# Side-chain changes in a minibinder against a plant SCP domain protein

The starting design is a 91-residue minibinder modelled against an SCP domain-containing protein from a flowering plant (Magnoliopsida).

Target: MPRTIPRTFSTRTARALVGVGPMTWDDNVAAYAQNYANQRAGDCNLIHSGGQYGENLFWGWDADYSAADAVNSWVSEAADYDYNSNTCAAGKQCGHYTQVVWRNSVRLGCTKVGCNNGGIFIICNYDPPGNFIVQTPY

Starting design: VGKLEGSMTVPLPKSEEFLEDLKEKFGKIGAEVTISEEAIEEEGKEYILIEVEGDAEKFQEVVKIVKELKEKYPEEFDENSKIPIEAYSEQ

Computed backbone of the complex, before any changes:
Amino acid sequence: MPRTIPRTFSTRTARALVGVGPMTWDDNVAAYAQNYANQRAGDCNLIHSGGQYGENLFWGWDADYSAADAVNSWVSEAADYDYNSNTCAAGKQCGHYTQVVWRNSVRLGCTKVGCNNGGIFIICNYDPPGNFIVQTPY
Amino acid sequence: VGKLEGSMTVPLPKSEEFLEDLKEKFGKIGAEVTISEEAIEEEGKEYILIEVEGDAEKFQEVVKIVKELKEKYPEEFDENSKIPIEAYSEQ
């Protein structure tokens, strides 16, 4: 068992590790993500868009974060997730990871914008949405 | 419609004053703080991970506290310290 999560973990790699097929980049989902990120750029509040897609949000300060940085952070939650009980370790959150590996989410679009309040806002949207309460991701 | 998760990576060693003030500030807004038991290594240096959990609507309060802590304790952060804040949606 590795002591740290690999730094270059991708959505495709994370899904492959659990036997789930890769997502396909979807220009419509990506356009949705871009439009919402542009709306948030003024303050970069981590407010979900409230649309029909699953959604992971990331804000980082004092670094030039990439989409890969965001995905790696989200996937690192795998270390806290127990599939057999479908639970997350006490005091932890696993919902970014479970959305990344959600079997029925098959279309992906992400974007990155700079923020007026400083920092980088990154959003990924997933179609269909995942993270249905009680359901396992795969 | 989700949960907010913030984190800070800070190099070792760190001051008890910094950790106590951090816990007090986040506690006042009802956020839960977890400090890693094990150091993580990045580029030959050891860091601890400090995680903050709360409701997504607390984002601006969390950002304010992070900025206050960095201004008050600049020596507790270095060029490799990262301060991501994240949210995910549920159905």
């Amino acid at each position: 068992m590795p002591r740290t999560i690999p730094r270059t973990f991708s959505t495709r790699t994370a899904r492959a590790l659990v036997g789930v097929g890769p997502m396909t980049w979807d220009d419509n989902v990506a356009a949705y993500a871009q439009n919402y990120a542009n709306q948030r750029a003024g303050d970069c509040n981590l407010i979900h868009s409230g649309g029909q897609y699953g959604e992971n949000l990331f804000w980082g300060w004092d670094a030039d974060y990439s989409a890969a940085d965001a995905v790696n952070s989200w996937v690192s939650e795998a270390a806290d997730y127990d599939y057999n009980s479908n639970t997350c370790a006490a005091g932890k959150q696993c919902g970014h990871y479970t959305q990344v590996v959600w079997r029925n989410s098959v279309r992906l679009g992400c974007t990155k914008v700079g923020c007026n309040n400083g920092g980088i806002f990154i959003i990924c949207n997933y179609d269909p949405p995942g993270n249905f309460i009680v359901q396992t991701p795969y | 419609v989700g949960k907010l998760e913030g984190s800070m990576t800070v190099p070792l060693p760190k001051s008890e004053e910094f950790l106590e003030d951090l816990k007090e500030k986040f506690g006042k807004i009802g956020a839960e703080v977890t400090i890693s038991e094990e150091a993580i290594e990045e580029e030959g240096k050891e860091y601890i991970l400090i995680e903050v959990e709360g409701d997504a609507e607390k984002f601006q309060e969390v950002v304010k506290i992070v900025k206050e802590l960095k201004e008050k304790y600049p020596e507790e952060f270095d060029e490799n310290s990262k301060i991501p804040i994240e949210a995910y949606s549920e159905q």

The binder's fifth strand pairs its backbone with a target strand at Leu57 and Trp59, and its tail reaches the target loop around Asn131. Alongside, the binder's second helix lies across the target's Leu46, Trp59 and Trp61. All structures and binding outcomes here are in silico predictions, with nothing measured.

Each design is compared with the parent sequence, meaning the best one so far, and a change carries forward only if it improves on that parent.

## Q91L

Would you expect Q91L to loosen this binder's hold on the target?

Prediction: Yes, it loosens. The binder's last residue, Gln91, rests against the target's Pro129 and Phe132 and forms backbone hydrogen bonds with Asn131 and Ile133. Leucine could in principle keep those bonds, yet this design cannot be placed reliably. The chain end may suit a polar side chain better.

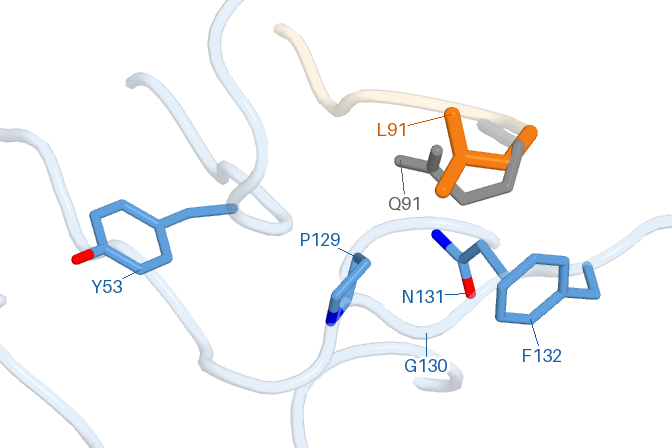
Q91L near the target's Pro129, Asn131 and Phe132, with the old side chain gray, the new one orange and target residues blue. Dashes in these pictures mark polar contacts in a single prediction; the description keeps to bonds found in a majority of the models.

## Y88I

Does Y88I make this binder stickier to the target?

Prediction: No, less sticky. Tyr88, on the binder's fifth strand, lies against the target's Gln93, Gly95 and His96 and hydrogen-bonds to Gln93, while its backbone bonds to His48 and His96. With isoleucine the binding position becomes uncertain, perhaps because a branched chain covers this surface less well than a flat ring.

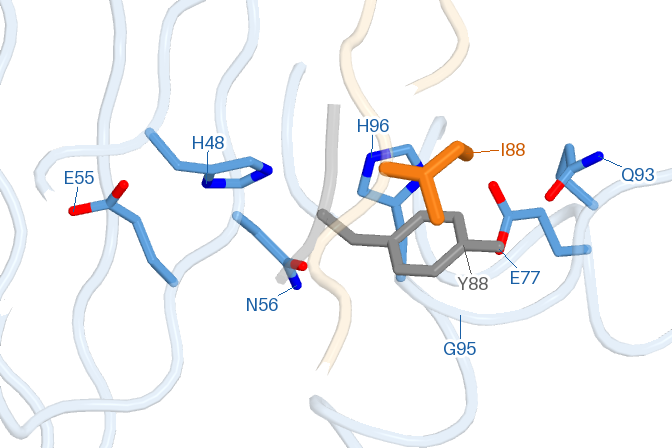
Y88I beside the target's His48, Gln93, Gly95 and His96.

## Y88V

If we introduced Y88V, should we expect the binder to improve?

Prediction: No, expect a decline. Valine also branches next to the backbone and is shorter still, and again no dependable complex emerges. It suits strands in general, but probably cannot span the target's Gln93, Gly95 and His96 as tyrosine does.

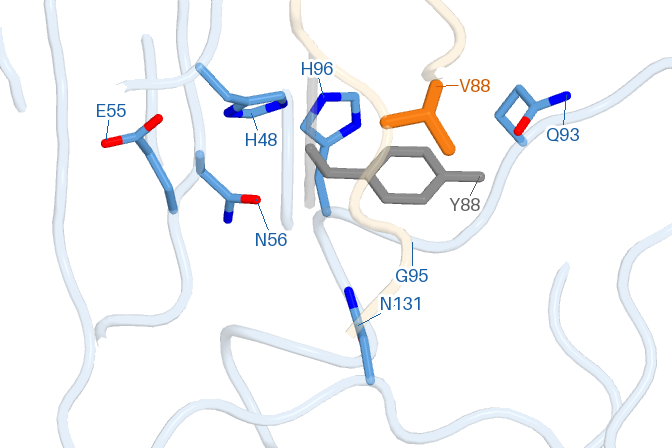
Y88V laid onto the earlier design's pose, near the target's Gln93, Gly95 and His96.

## F59E

Would you expect F59E to weaken the binder's grip?

Prediction: Probably, though this outcome is less certain. Phe59, on the binder's second helix, nestles against the target's Cys44, Asn45, Leu46 and Trp59. The glutamate design has no well-defined placement. Burying a charge against this largely nonpolar patch would plausibly be costly.

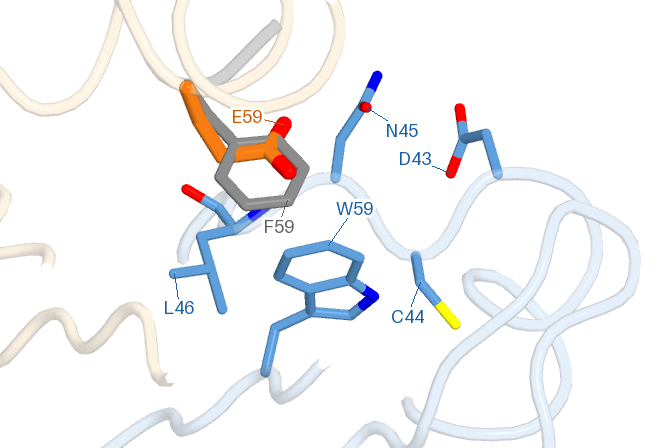
F59E by the target's Cys44, Asn45, Leu46 and Trp59.

## Q91I

Does Q91I make the binder stickier?

Prediction: No, less sticky. Like leucine, isoleucine replaces the glutamine amide with hydrocarbon and leaves the docking unresolved. The target's Pro129 and Phe132 might seem to invite a greasy partner, but both results suggest that hydrophobicity alone is not enough there.

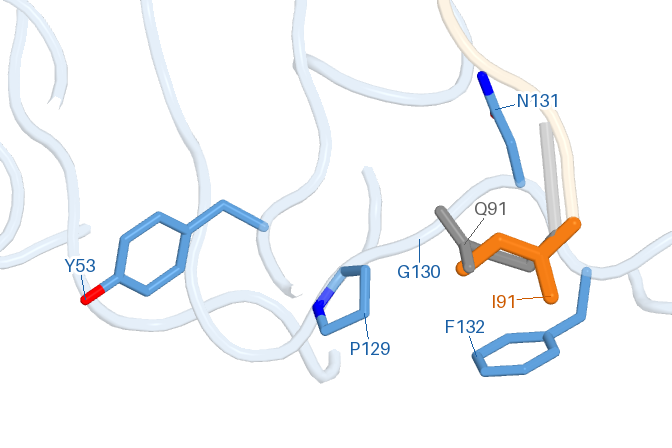
Q91I near the target's Pro129, Asn131 and Phe132.

## I85Q

If we introduced I85Q, should we expect an improvement?

Prediction: No, expect a decline. The binder's Ile85 presses against the target's Leu46 and Trp59 and pairs its backbone with Trp59. Glutamine yields no trustworthy arrangement. Its polar amide is probably a poor match for those side chains, and it is less inclined to form a strand.

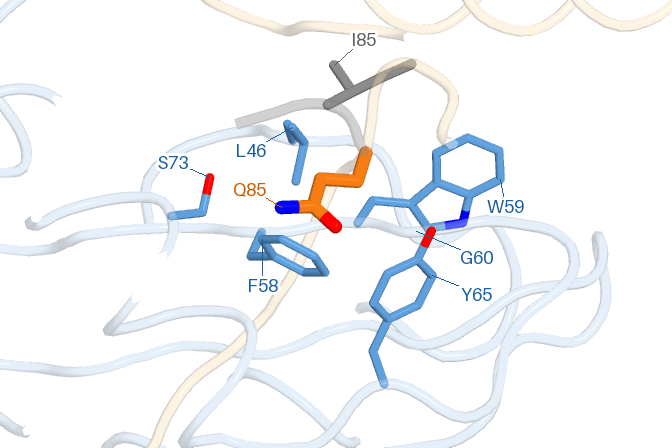
I85Q laid onto the earlier design's pose, near the target's Leu46 and Trp59.

## Y88F

Would you expect Y88F to loosen the binder's hold?

Prediction: No, it tightens it. Phe88 keeps the ring against the target's Gln93, Gly95 and His96, along with the backbone bonds to His48 and His96. Removing the hydroxyl gives up the hydrogen bond to Gln93, which may never have repaid the cost of drawing that group out of water. Together with the isoleucine and valine results, this points to the ring as the useful part. Y88F enters the parent sequence.

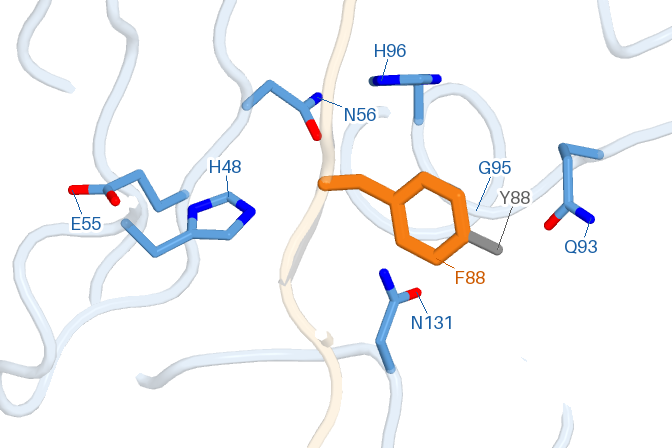
Y88F beside the target's His48, Gln93, Gly95 and His96.

## E86G

Does E86G make this binder stickier to the target?

Prediction: No, far less sticky. The binder's Glu86 lies against the target's Phe58 and His96 and hydrogen-bonds to Ser73, though it also sits near the like-charged Glu77. Glycine removes that possible repulsion, but the model no longer settles on a complex. Losing the side-chain contacts and making the strand more flexible likely outweigh any relief.

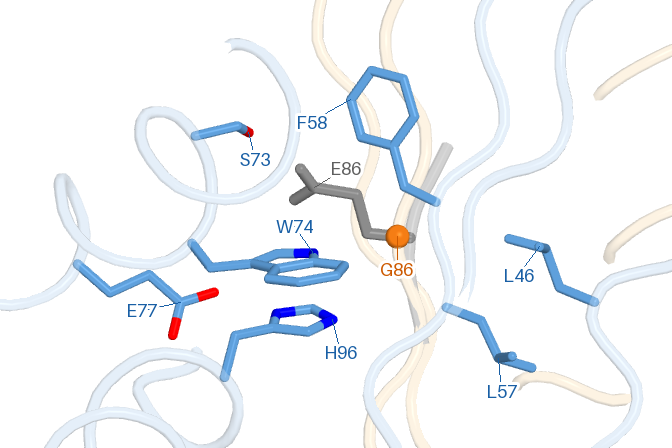
E86G among the target's Phe58, Ser73, Glu77 and His96.

## A87F

If we introduced A87F, should we expect the binder to improve?

Prediction: No, expect a steep decline. The binder's Ala87 tucks against the target's Leu57, and its backbone hydrogen-bonds to both Leu57 and His96. With phenylalanine, no convincing fit is found. The backbones come so close here that a ring may force them apart.

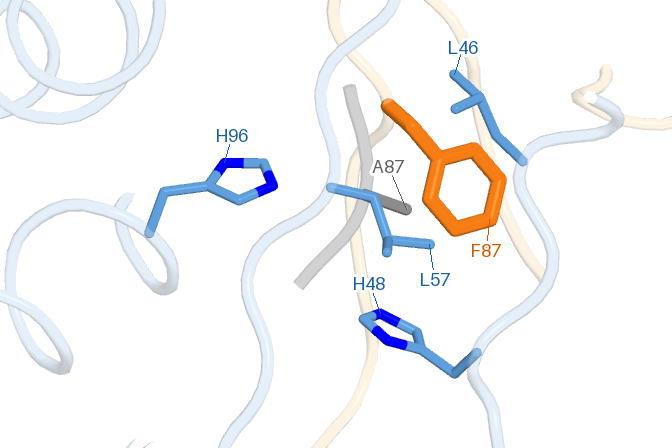
A87F near the target's Leu46, Leu57 and His96.

## K70H

Would you expect K70H to loosen the hold on the target?

Prediction: Yes, it loosens greatly. Lys70, on the binder's second helix, lays its chain against the target's Trp61 and forms a salt bridge with Asp62. Histidine leaves the binder's position in doubt. Being shorter and mostly uncharged at neutral pH, it probably cannot do both jobs.

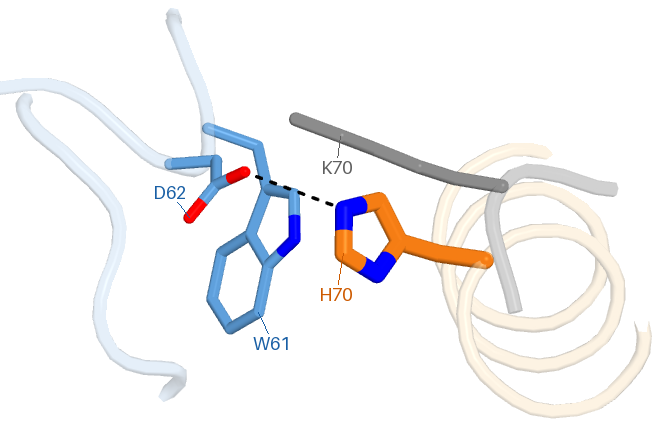
K70H beside the target's Trp61 and Asp62.

## A87W

Does A87W make the binder stickier?

Prediction: No, much less sticky. Tryptophan puts an even larger ring where alanine's methyl group meets the target's Leu57, and no reliable binding mode results. As with phenylalanine, crowding of the paired strands is the likely cause.

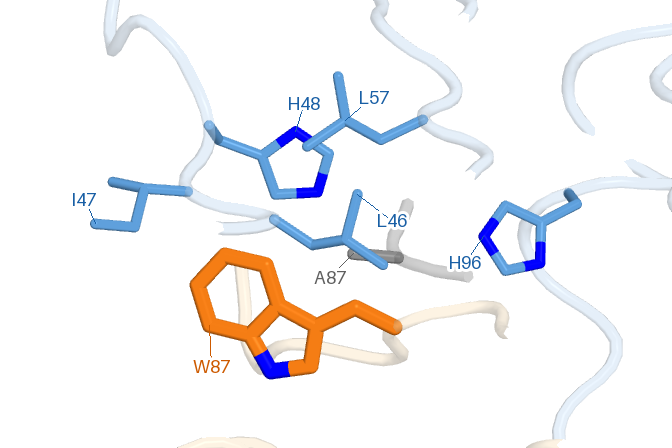
A87W near the target's Leu46, His48 and Leu57.

## F88N

If we introduced F88N, should we expect an improvement?

Prediction: No, expect a sharp decline. Asparagine offers hydrogen-bonding groups, but much less surface than the ring lying on the target's Gln93, Gly95 and His96. The model cannot place this design with assurance. The site appears to value broad contact over polarity.

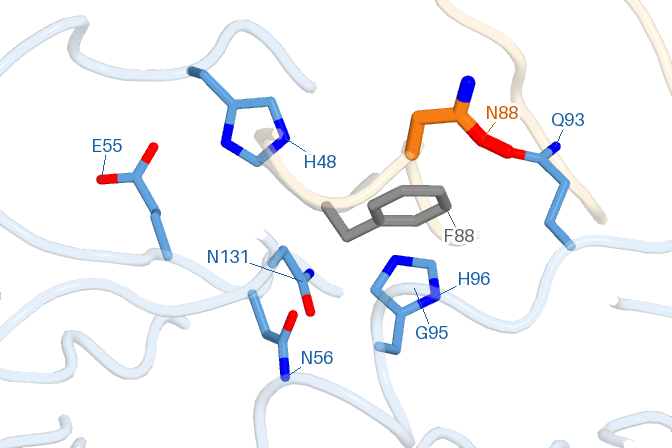
F88N beside the target's Gln93, Gly95 and His96.

## K67W

Would you expect K67W to weaken the binder's grip?

Prediction: Yes, it weakens. Lys67, on the binder's second helix, touches the target's Trp61, and Trp67 does too, without gaining another partner. Elsewhere, the binder's Gln60 loses a hydrogen bond to the backbone of the target's Asp43. The bulky ring may nudge the helix, though the contacts do not establish that.

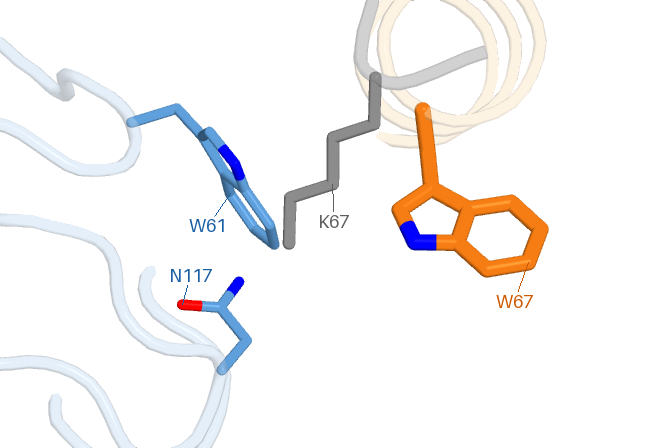
K67W near the target's Trp61 and Asn117.

## A87L

Does A87L make this binder stickier to the target?

Prediction: No, far less sticky. Leucine is smaller than either ring tried here and chemically suits the target's Leu57, yet it too leaves the complex ill-defined. All three replacements suggest there is little room beyond alanine's methyl group.

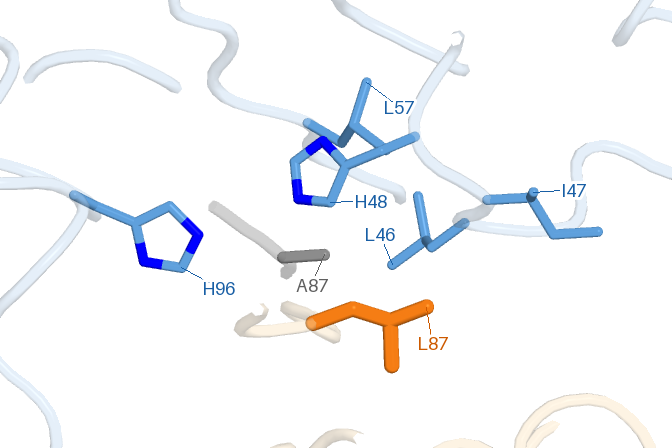
A87L near the target's Leu46, His48 and Leu57.

## F59V

If we introduced F59V, should we expect the binder to improve?

Prediction: No, expect a decline. Val59 still touches the target's Asn45 and Leu46, but loses phenylalanine's contacts with Cys44 and Trp59. Taken with the glutamate result, this suggests the patch needs a side chain that is both nonpolar and large. Valine is also less comfortable in a helix.

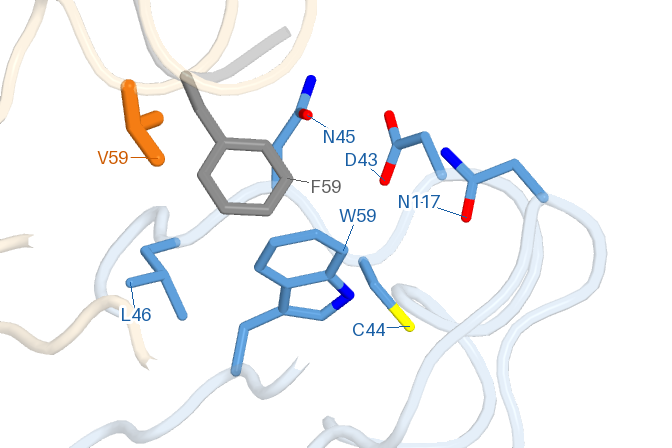
F59V by the target's Cys44, Asn45, Leu46 and Trp59.

## Q91L with Phe88 present

Would you expect Q91L to loosen the hold now that the parent sequence carries Y88F?

Prediction: Yes, it loosens greatly. Gln91 still meets the target's Pro129 and Phe132 in this parent, and leucine again gives no dependable placement. Phe88 does not rescue the change. Since glutamine's hydrogen bonds here run through its backbone, the contacts do not fully explain the preference.

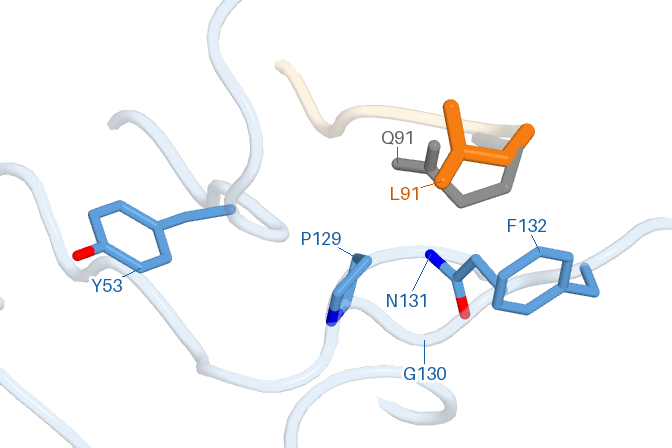
Q91L near the target's Pro129, Gly130, Asn131 and Phe132.

## F88G

Does F88G make the binder stickier?

Prediction: No, much less sticky. Glycine removes the whole side chain that covers the target's Gln93, Gly95 and His96, and the docking becomes uncertain. Its backbone could still bond to His48 and His96, but probably needs the ring to hold it there.

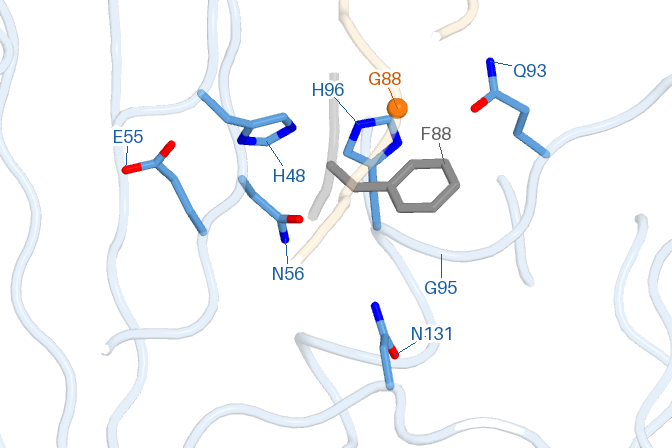
F88G beside the target's His48, Gln93, Gly95 and His96.

## P84I

If we introduced P84I, should we expect the binder to improve?

Prediction: Yes, expect a large improvement. Pro84, on the binder's fifth strand, touches the target's Phe58, whereas Ile84 reaches both Phe58 and Tyr65. The binder's Ile83 also gains a backbone hydrogen bond with the target's Trp61, and Glu86 gains a hydrogen bond to Trp74.

Proline restricts the backbone and lacks an amide hydrogen, while isoleucine readily adopts an extended shape. The change thus probably adds nonpolar contact and lets the strand pair further along the target. P84I joins Y88F in the parent sequence.

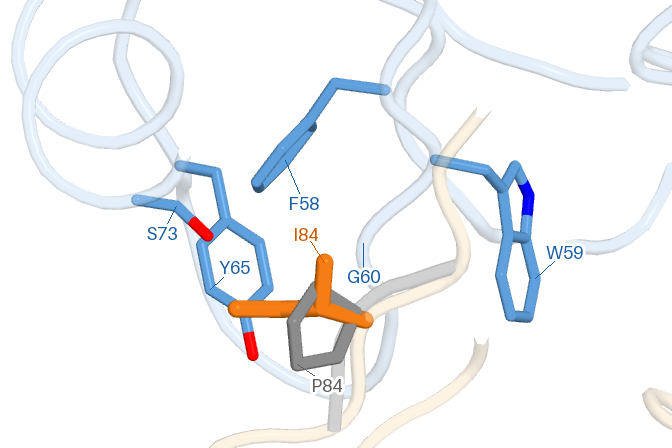
P84I near the target's Phe58, Trp59 and Tyr65.

## I83V

Would you expect I83V to loosen this binder's hold on the target?

Prediction: Yes, it loosens. Like Ile83, the binder's Val83 rests on the target's Trp61 and keeps backbone hydrogen bonds to Trp61 and Tyr65. The partners are unchanged, so they do not explain the decline. One carbon fewer may simply make a less snug fit.

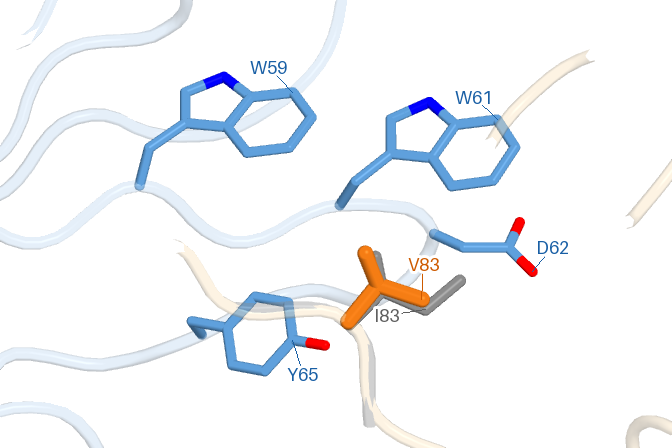
I83V near the target's Trp59, Trp61 and Tyr65.

## The resulting design

The best design overall is P84I+Y88F, predicted to bind far better than the start, with a confidently modelled interface.

Final sequence: VGKLEGSMTVPLPKSEEFLEDLKEKFGKIGAEVTISEEAIEEEGKEYILIEVEGDAEKFQEVVKIVKELKEKYPEEFDENSKIIIEAFSEQ

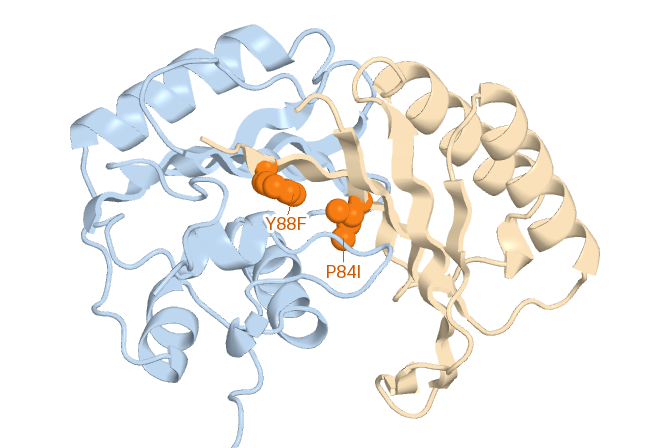
The whole final complex, with the target pale blue, the binder pale orange and the P84I+Y88F side chains as orange spheres.

## What this target wants from a binder

The predictions favor a regular binder strand paired with the target's Leu57, Trp59 and Trp61. Along it, they favor isoleucine at 83, 84 and 85, covering the target's Leu46, Phe58, Trp59, Trp61 and Tyr65. Glu86 supplies hydrogen bonds to the target's Ser73 and Trp74, and Ala87 is small enough for the close approach to Leu57. Position 88 does best with an aromatic ring over the target's Gln93, Gly95 and His96, phenylalanine ahead of tyrosine. At the tail, Gln91 is preferred to leucine or isoleucine.

On the binder's second helix, the predictions favor the large nonpolar Phe59 and the lysines at 67 and 70, both lying on the target's Trp61, with Lys70 also pairing with Asp62.

They disfavor proline at 84, glycine at 86, bulk at 67 or 87, and loss of the ring at 88. They also weigh against shrinking Phe59 or Ile83, replacing Lys70 with histidine, placing a polar group at 85, and probably placing a negative charge at 59.